# Designing a minibinder against a Pseudomonas TniQ family protein

The target was a TniQ family protein from Pseudomonas, possibly a single domain of it.

Target sequence: MLPIHPQPLSDELLTSWMVRLAFANGFALHTFYSNLLGYRAPIWSRDSDRHPPSVLLDCLSTATGRPVEELRGLTLGCYEGFIFEHFVVSGDVPFLLPTGLYHRIRRRAGIQFCPICLRLDPAPYYRRHWRLALSTVCTVHDCFLEQVCPSCGSPVVFHLHGIGRSKVCDP

Starting binder, 64 residues: HSSSSSEEQKESILEMLEPHLRIVRIFIARMEASGDTSSSQKKRLAKLKKVKVKLEELIEKLQQ

Computed backbone of the complex, before any changes:
Amino acid sequence: MLPIHPQPLSDELLTSWMVRLAFANGFALHTFYSNLLGYRAPIWSRDSDRHPPSVLLDCLSTATGRPVEELRGLTLGCYEGFIFEHFVVSGDVPFLLPTGLYHRIRRRAGIQFCPICLRLDPAPYYRRHWRLALSTVCTVHDCFLEQVCPSCGSPVVFHLHGIGRSKVCDP
Amino acid sequence: HSSSSSEEQKESILEMLEPHLRIVRIFIARMEASGDTSSSQKKRLAKLKKVKVKLEELIEKLQQ
């Protein structure tokens, strides 16, 4: 079990918690998952929140002592049968933000955020419902959710840019 | 048993959706009252109106 394993927040997205877990232990993501935990399959180039491999959840469960069932609750599978009828293995889902890459920048990151939440949170994190296309506003701060840097328009991808950042065009 | 767990999940989702719909309605009203006709505001307003309809449909379905 890891010496430091921050608790996932009740509304937190799985991959958001995975970033916080690595950083809390003082590692870059690749070093943490590939070298320290020995999980060598793709995480960030796939939609791990939509289709978490069972091996990934087992690895996280062993590392943190959290039941796999709890970790599944952080995934988009929690919306199946309520927001969308079937959780299809591939292809676009009508209520999820689409994912995709363009010129090595994730043009469709499949995620959105409230810049005020990320600035004011005691520890910044991404909410699970921010993956939903119908989730267009922040009900805490009464603002629009954003997908891009306000200065340059580049998509904000929290596992690339750091989980608390909304401005990504500067160093 | 699973029916009970399903009811708890349904209520959790409704508690997320209902505040969203309330805020979306407020934003639509404000944007229509503002008279801003810029291309970006027109696009955002159109998106919000589609979201409003989807939220209304989902909430009604889940409350049945």

The site lay mostly on loops. It included a hydrophobic group of target residues (Tyr79, Phe82, Ile83 and Phe95) and the stretch from His129 to Phe144, which mixed hydrophobic and polar groups. The binder met it with two helices.

The structures and outcomes described here were computed by a structural model and remain plausible but untested predictions. Each trial made one or more substitutions in the parent, meaning the best design so far, and was compared with it.

Trial 1. Carrying K10R, R44A and L58F, the binder was predicted to bind less readily. Its Arg10 rested on target Phe82 as the lysine had, and Phe58 reached beyond target Ile83 to Phe95 and Leu134. However, Ala44 lost touch with target Phe144, and the salt bridge from binder Lys61 to target Glu85 disappeared. The cost could not be assigned to any one substitution.

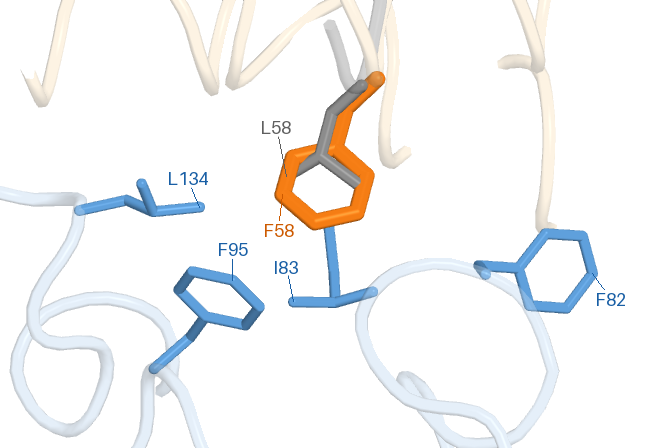
L58F beside target Phe82, Ile83, Phe95 and Leu134, with the old side chain gray, the new one orange and the target residues blue. The close-ups each come from a single predicted structure, whose polar contacts are dashed; the discussion ignores those that don't recur across predictions.

Trial 2. With S6R in place, predicted binding stayed about level. Ser6, in the binder's first helix, had only grazed target Phe82. The longer arginine lay against that ring and hydrogen-bonded to the backbone of target Gly81, but the extra contacts brought no clear benefit.

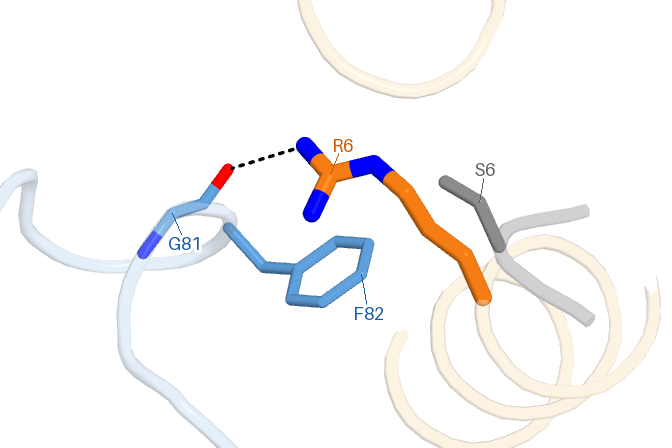
S6R beside target Gly81 and Phe82.

Trial 3. Computed affinity following I13Y turned out essentially unchanged. On the first helix, tyrosine kept the isoleucine's contacts with target Tyr79, Phe82 and Ile83 and added a hydrogen bond to the backbone of target Cys78, while binder Ile23 lost target Thr139. This hydrophobic patch apparently accepted a ring without preferring one.

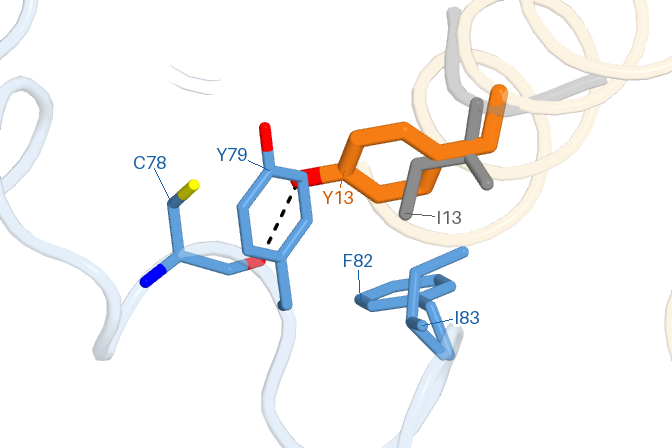
I13Y among target Cys78, Tyr79, Phe82 and Ile83.

Trial 4. Given L58W alone, the binder was expected to bind less readily. On the second helix, Leu58 had touched target Ile83, and tryptophan added Phe95 and Leu134. Binder Met16 and Lys54 also gained target Tyr79 and Leu134, respectively. More contact thus accompanied a poorer result, perhaps because the large, rigid ring fitted awkwardly.

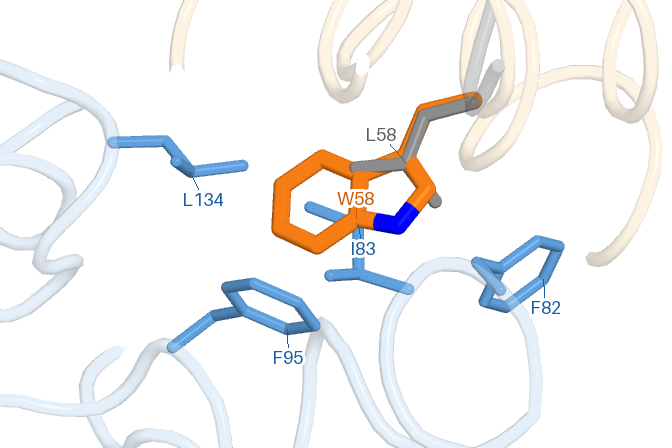
L58W beside target Phe82, Ile83, Phe95 and Leu134.

Trial 5. With Q9I, F27V and V51W in place, modelled binding held roughly steady. Ile9 could not make the glutamine's hydrogen bond to the backbone of target Cys78, and the smaller Val27 kept target Phe144 but lost Val137 and Cys143. On the second helix, Trp51 added target Phe95 and Ala133 to the valine's Leu134 and Thr136. Gains and losses may have cancelled.

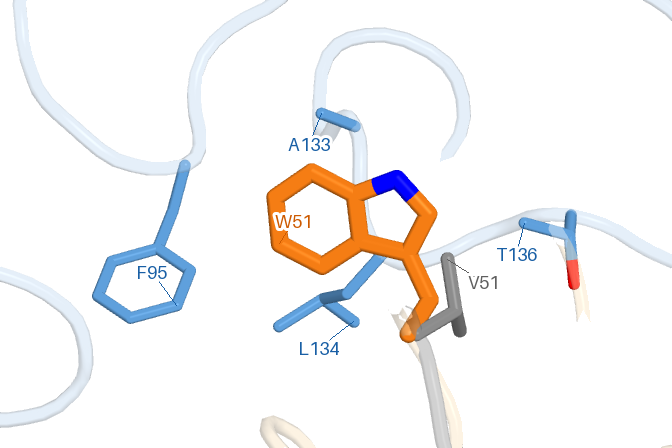
V51W beside target Phe95, Ala133, Leu134 and Thr136.

Trial 6. Predicted affinity following R44M, L55F and K61H, all on the second helix, turned out far lower. Met44 only brushed target Phe144, where arginine had made firm contact, and His61 lost the salt bridge to target Glu85. Phe55 stayed on target Leu134, while binder Val51 lost target Thr136. Either the removal of positive charges or the added bulk could have contributed.

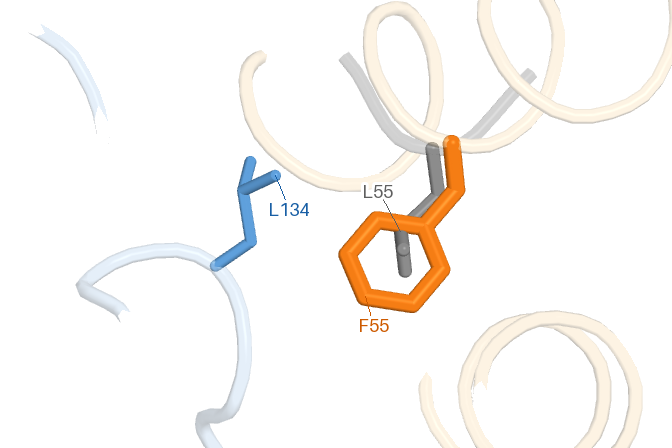
L55F beside target Leu134.

Trial 7. Bearing F27W, the binder was predicted to bind much as before. On the first helix, tryptophan retained target Phe144 and exchanged contacts with target Val137 and Cys143 for a hydrogen bond to Asp142. Its ring nitrogen offered a donor that phenylalanine lacked, which may have offset the lost packing.

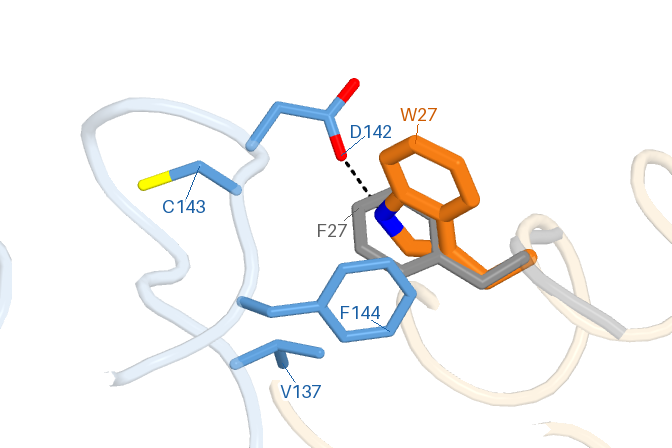
F27W beside target Val137, Asp142, Cys143 and Phe144.

Trial 8. With L48W in place, computed binding fell sharply. Leu48, on the second helix, had leaned on target Phe144. Tryptophan also spread onto target Thr136 and Val137, while binder Val51 lost its own contact with Thr136. The ring probably crowded a spot that leucine already filled well.

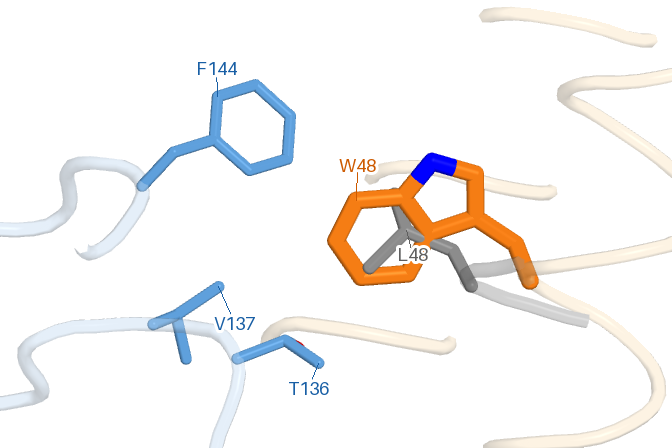
L48W beside target Thr136, Val137 and Phe144.

Trial 9. Modelled affinity following Q9I, H20R and L48W turned out much lower. Ile9 again gave up the hydrogen bond to target Cys78. On the first helix, Arg20 preserved the histidine's hydrogen bonds to target Ser135 and the Val137 backbone, but no longer nestled against Val137. Trp48 touched target Thr136 and Phe144 and was the leading suspect, given its effect alone, although the others may have contributed.

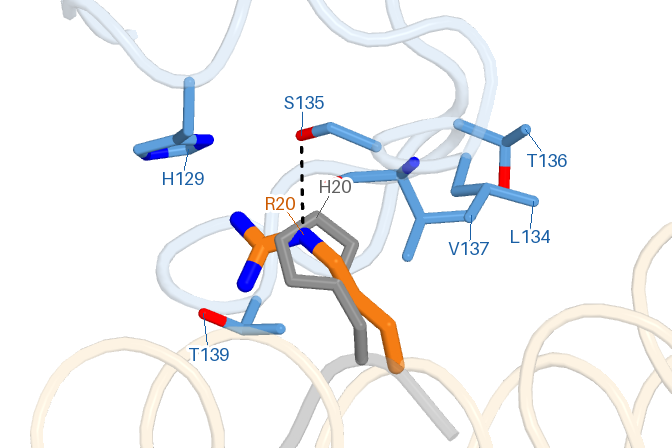
H20R near target His129, Leu134, Ser135, Thr136, Val137 and Thr139.

Trial 10. After S6F, I13T and L58V, the binder was expected to bind about as readily as the parent. Phe6 settled on target Phe82, whereas the small, polar Thr13 lost target Tyr79 and Phe82 and kept only Ile83. Val58, though shorter than leucine, touched target Phe95 as well as Ile83. The level result may have hidden opposing effects.

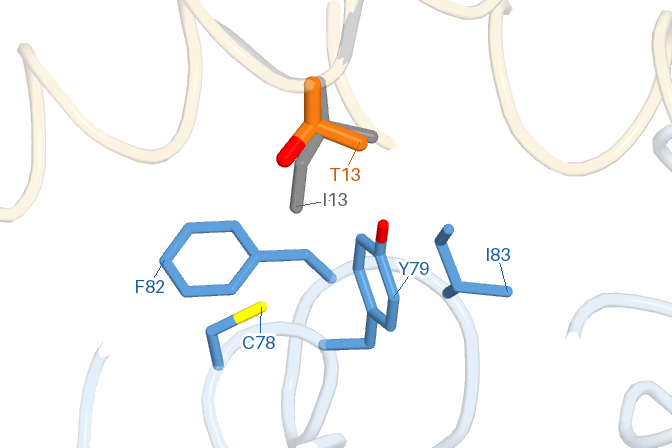
I13T beside target Cys78, Tyr79, Phe82 and Ile83.

Trial 11. With L58M in place, predicted binding stayed about level. Methionine reached target Ile83, Phe95 and Leu134, just as tryptophan had, but without the penalty. This suggested that shape and flexibility mattered more here than how many neighbours a side chain touched. The starting design was still the parent.

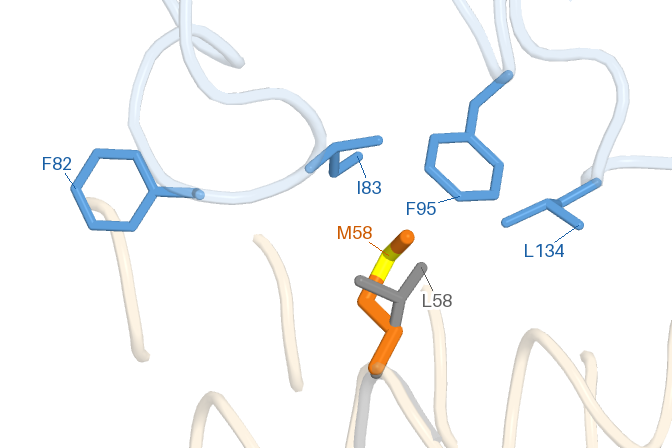
L58M beside target Phe82, Ile83, Phe95 and Leu134.

Trial 12. Computed affinity following K10R, H20Q and L58V turned out higher, and all three were carried into the new parent. Gln20 kept the hydrogen bonds to target Ser135 and the Val137 backbone and added one to the Thr136 backbone. An amide, able both to donate and to accept, plausibly suited this loop. Arg10 remained on target Phe82, and Val58 touched target Ile83 and Phe95. Elsewhere, binder Met16 gained target Tyr79 and Leu132, and binder Lys54 gained target Leu134. H20Q was the only substitution not tried before, but it was not isolated, so the credit belonged to the combination.

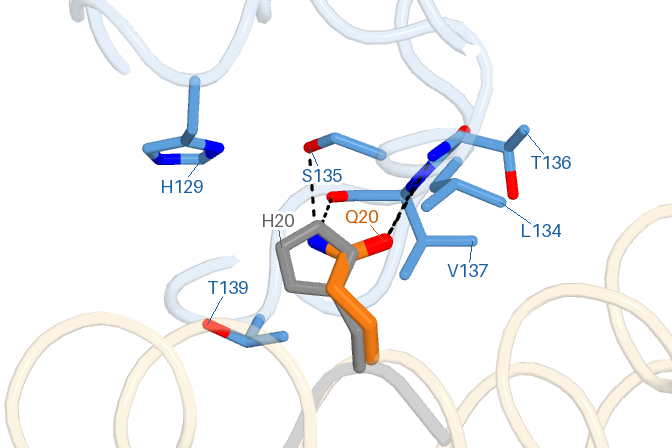
H20Q near target His129, Leu134, Ser135, Thr136, Val137 and Thr139.

Trial 13. Carrying H1N, the binder was predicted to bind about as before. His1, in the loop at the start of the chain, had scarcely reached target Glu69, and asparagine made no lasting contact. There seemed to be little at stake here.

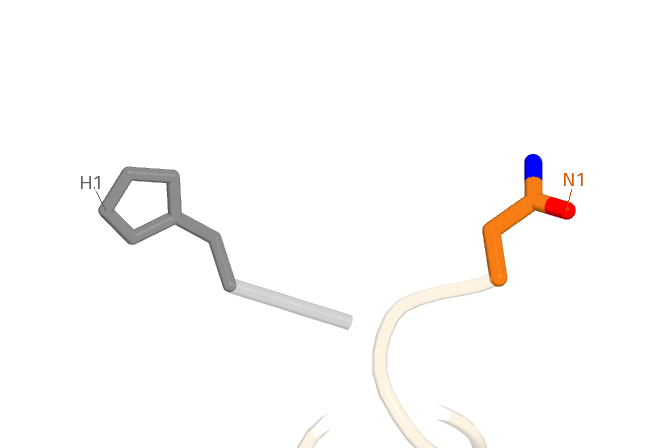
H1N, with the old binder laid onto the new pose and no target residue close enough to draw.

Trial 14. With M16L in place, modelled binding held about level. On the first helix, the shorter leucine kept target His129 but lost Tyr79 and Leu132. A salt bridge appeared between binder Arg44 and target Glu146, which may have compensated.

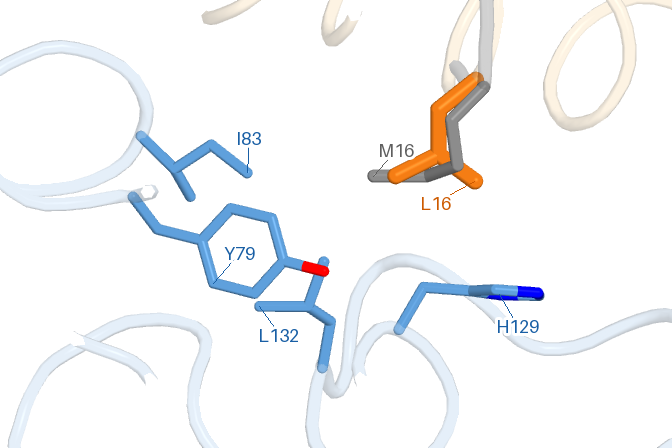
M16L near target Tyr79, Ile83, His129 and Leu132.

Trial 15. Predicted affinity following R10K, P19Q and F27E turned out lower. Lys10 and Gln19 kept their predecessors' contacts with target Phe82 and Thr139, respectively. Glu27 retained only target Phe144, losing Val137, Asp142 and Cys143, and binder Met16 and Gln20 also shed some packing. Replacing a hydrophobic ring with a negative charge near target Asp142 was a likely cause, though it was not tested alone.

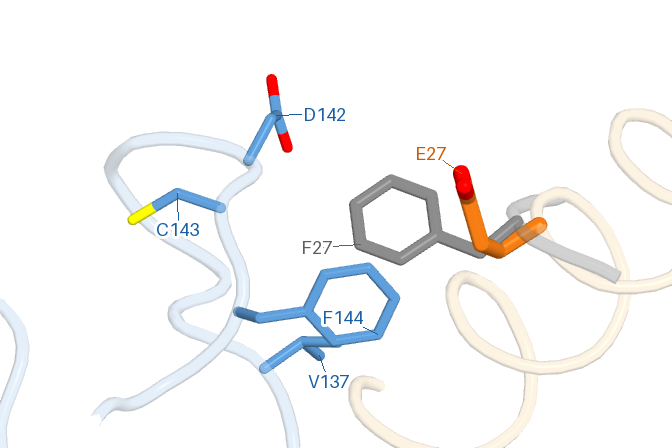
F27E beside target Val137, Asp142, Cys143 and Phe144.

Trial 16. Given K54D, the binder was expected to bind more readily, and the substitution was kept. On the second helix, Lys54 had touched target Phe95 and Leu134, whereas aspartate touched only Phe95. Binder Leu17 now reached target Leu134, and binder Ile23 regained target Thr139. The shorter side chain may have let the first helix settle closer. No new salt bridge appeared, so the contacts left the role of the reversed charge unexplained.

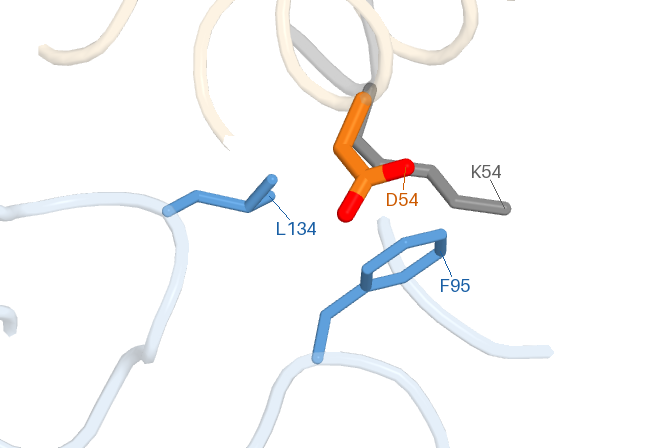
K54D beside target Phe95 and Leu134.

The best design came from trial 16 and carried K10R, H20Q, K54D and L58V. It was predicted to bind far better than the starting design, and its interface was modelled with confidence.

Final binder: HSSSSSEEQRESILEMLEPQLRIVRIFIARMEASGDTSSSQKKRLAKLKKVKVDLEEVIEKLQQ

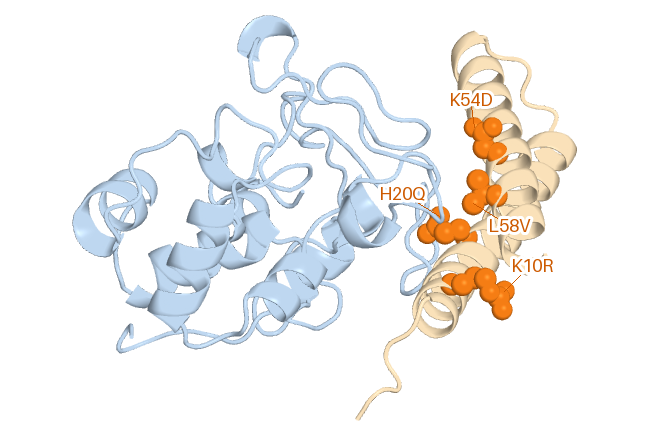
The final complex, with the target pale blue, the binder pale orange and the side chains that differ from the start as orange spheres.

On the binder's first helix, the predictions favored a polar centre flanked by hydrophobic packing. Gln20 hydrogen-bonded to target Ser135 and the backbone of Thr136 and Val137. To one side, binder Ile13 and Met16 covered the patch around target Tyr79, with binder Gln9 and Arg10 against target Phe82. To the other, binder Ile23 and Phe27 lay on target Val137, and position 27 also tolerated tryptophan.

On the second helix, they favored modest aliphatic side chains: Leu48 against target Phe144, Val51 and Leu55 against target Leu134, and Val58 against target Ile83 and Phe95. Aspartate was preferred to lysine at binder position 54. The predictions argued against tryptophan at 58 and especially at 48, even though it touched more of the target. Less certainly, since these changes came only in combinations, they disfavored glutamate at 27, phenylalanine at 55 or 58, and replacement of binder Arg44 or Lys61.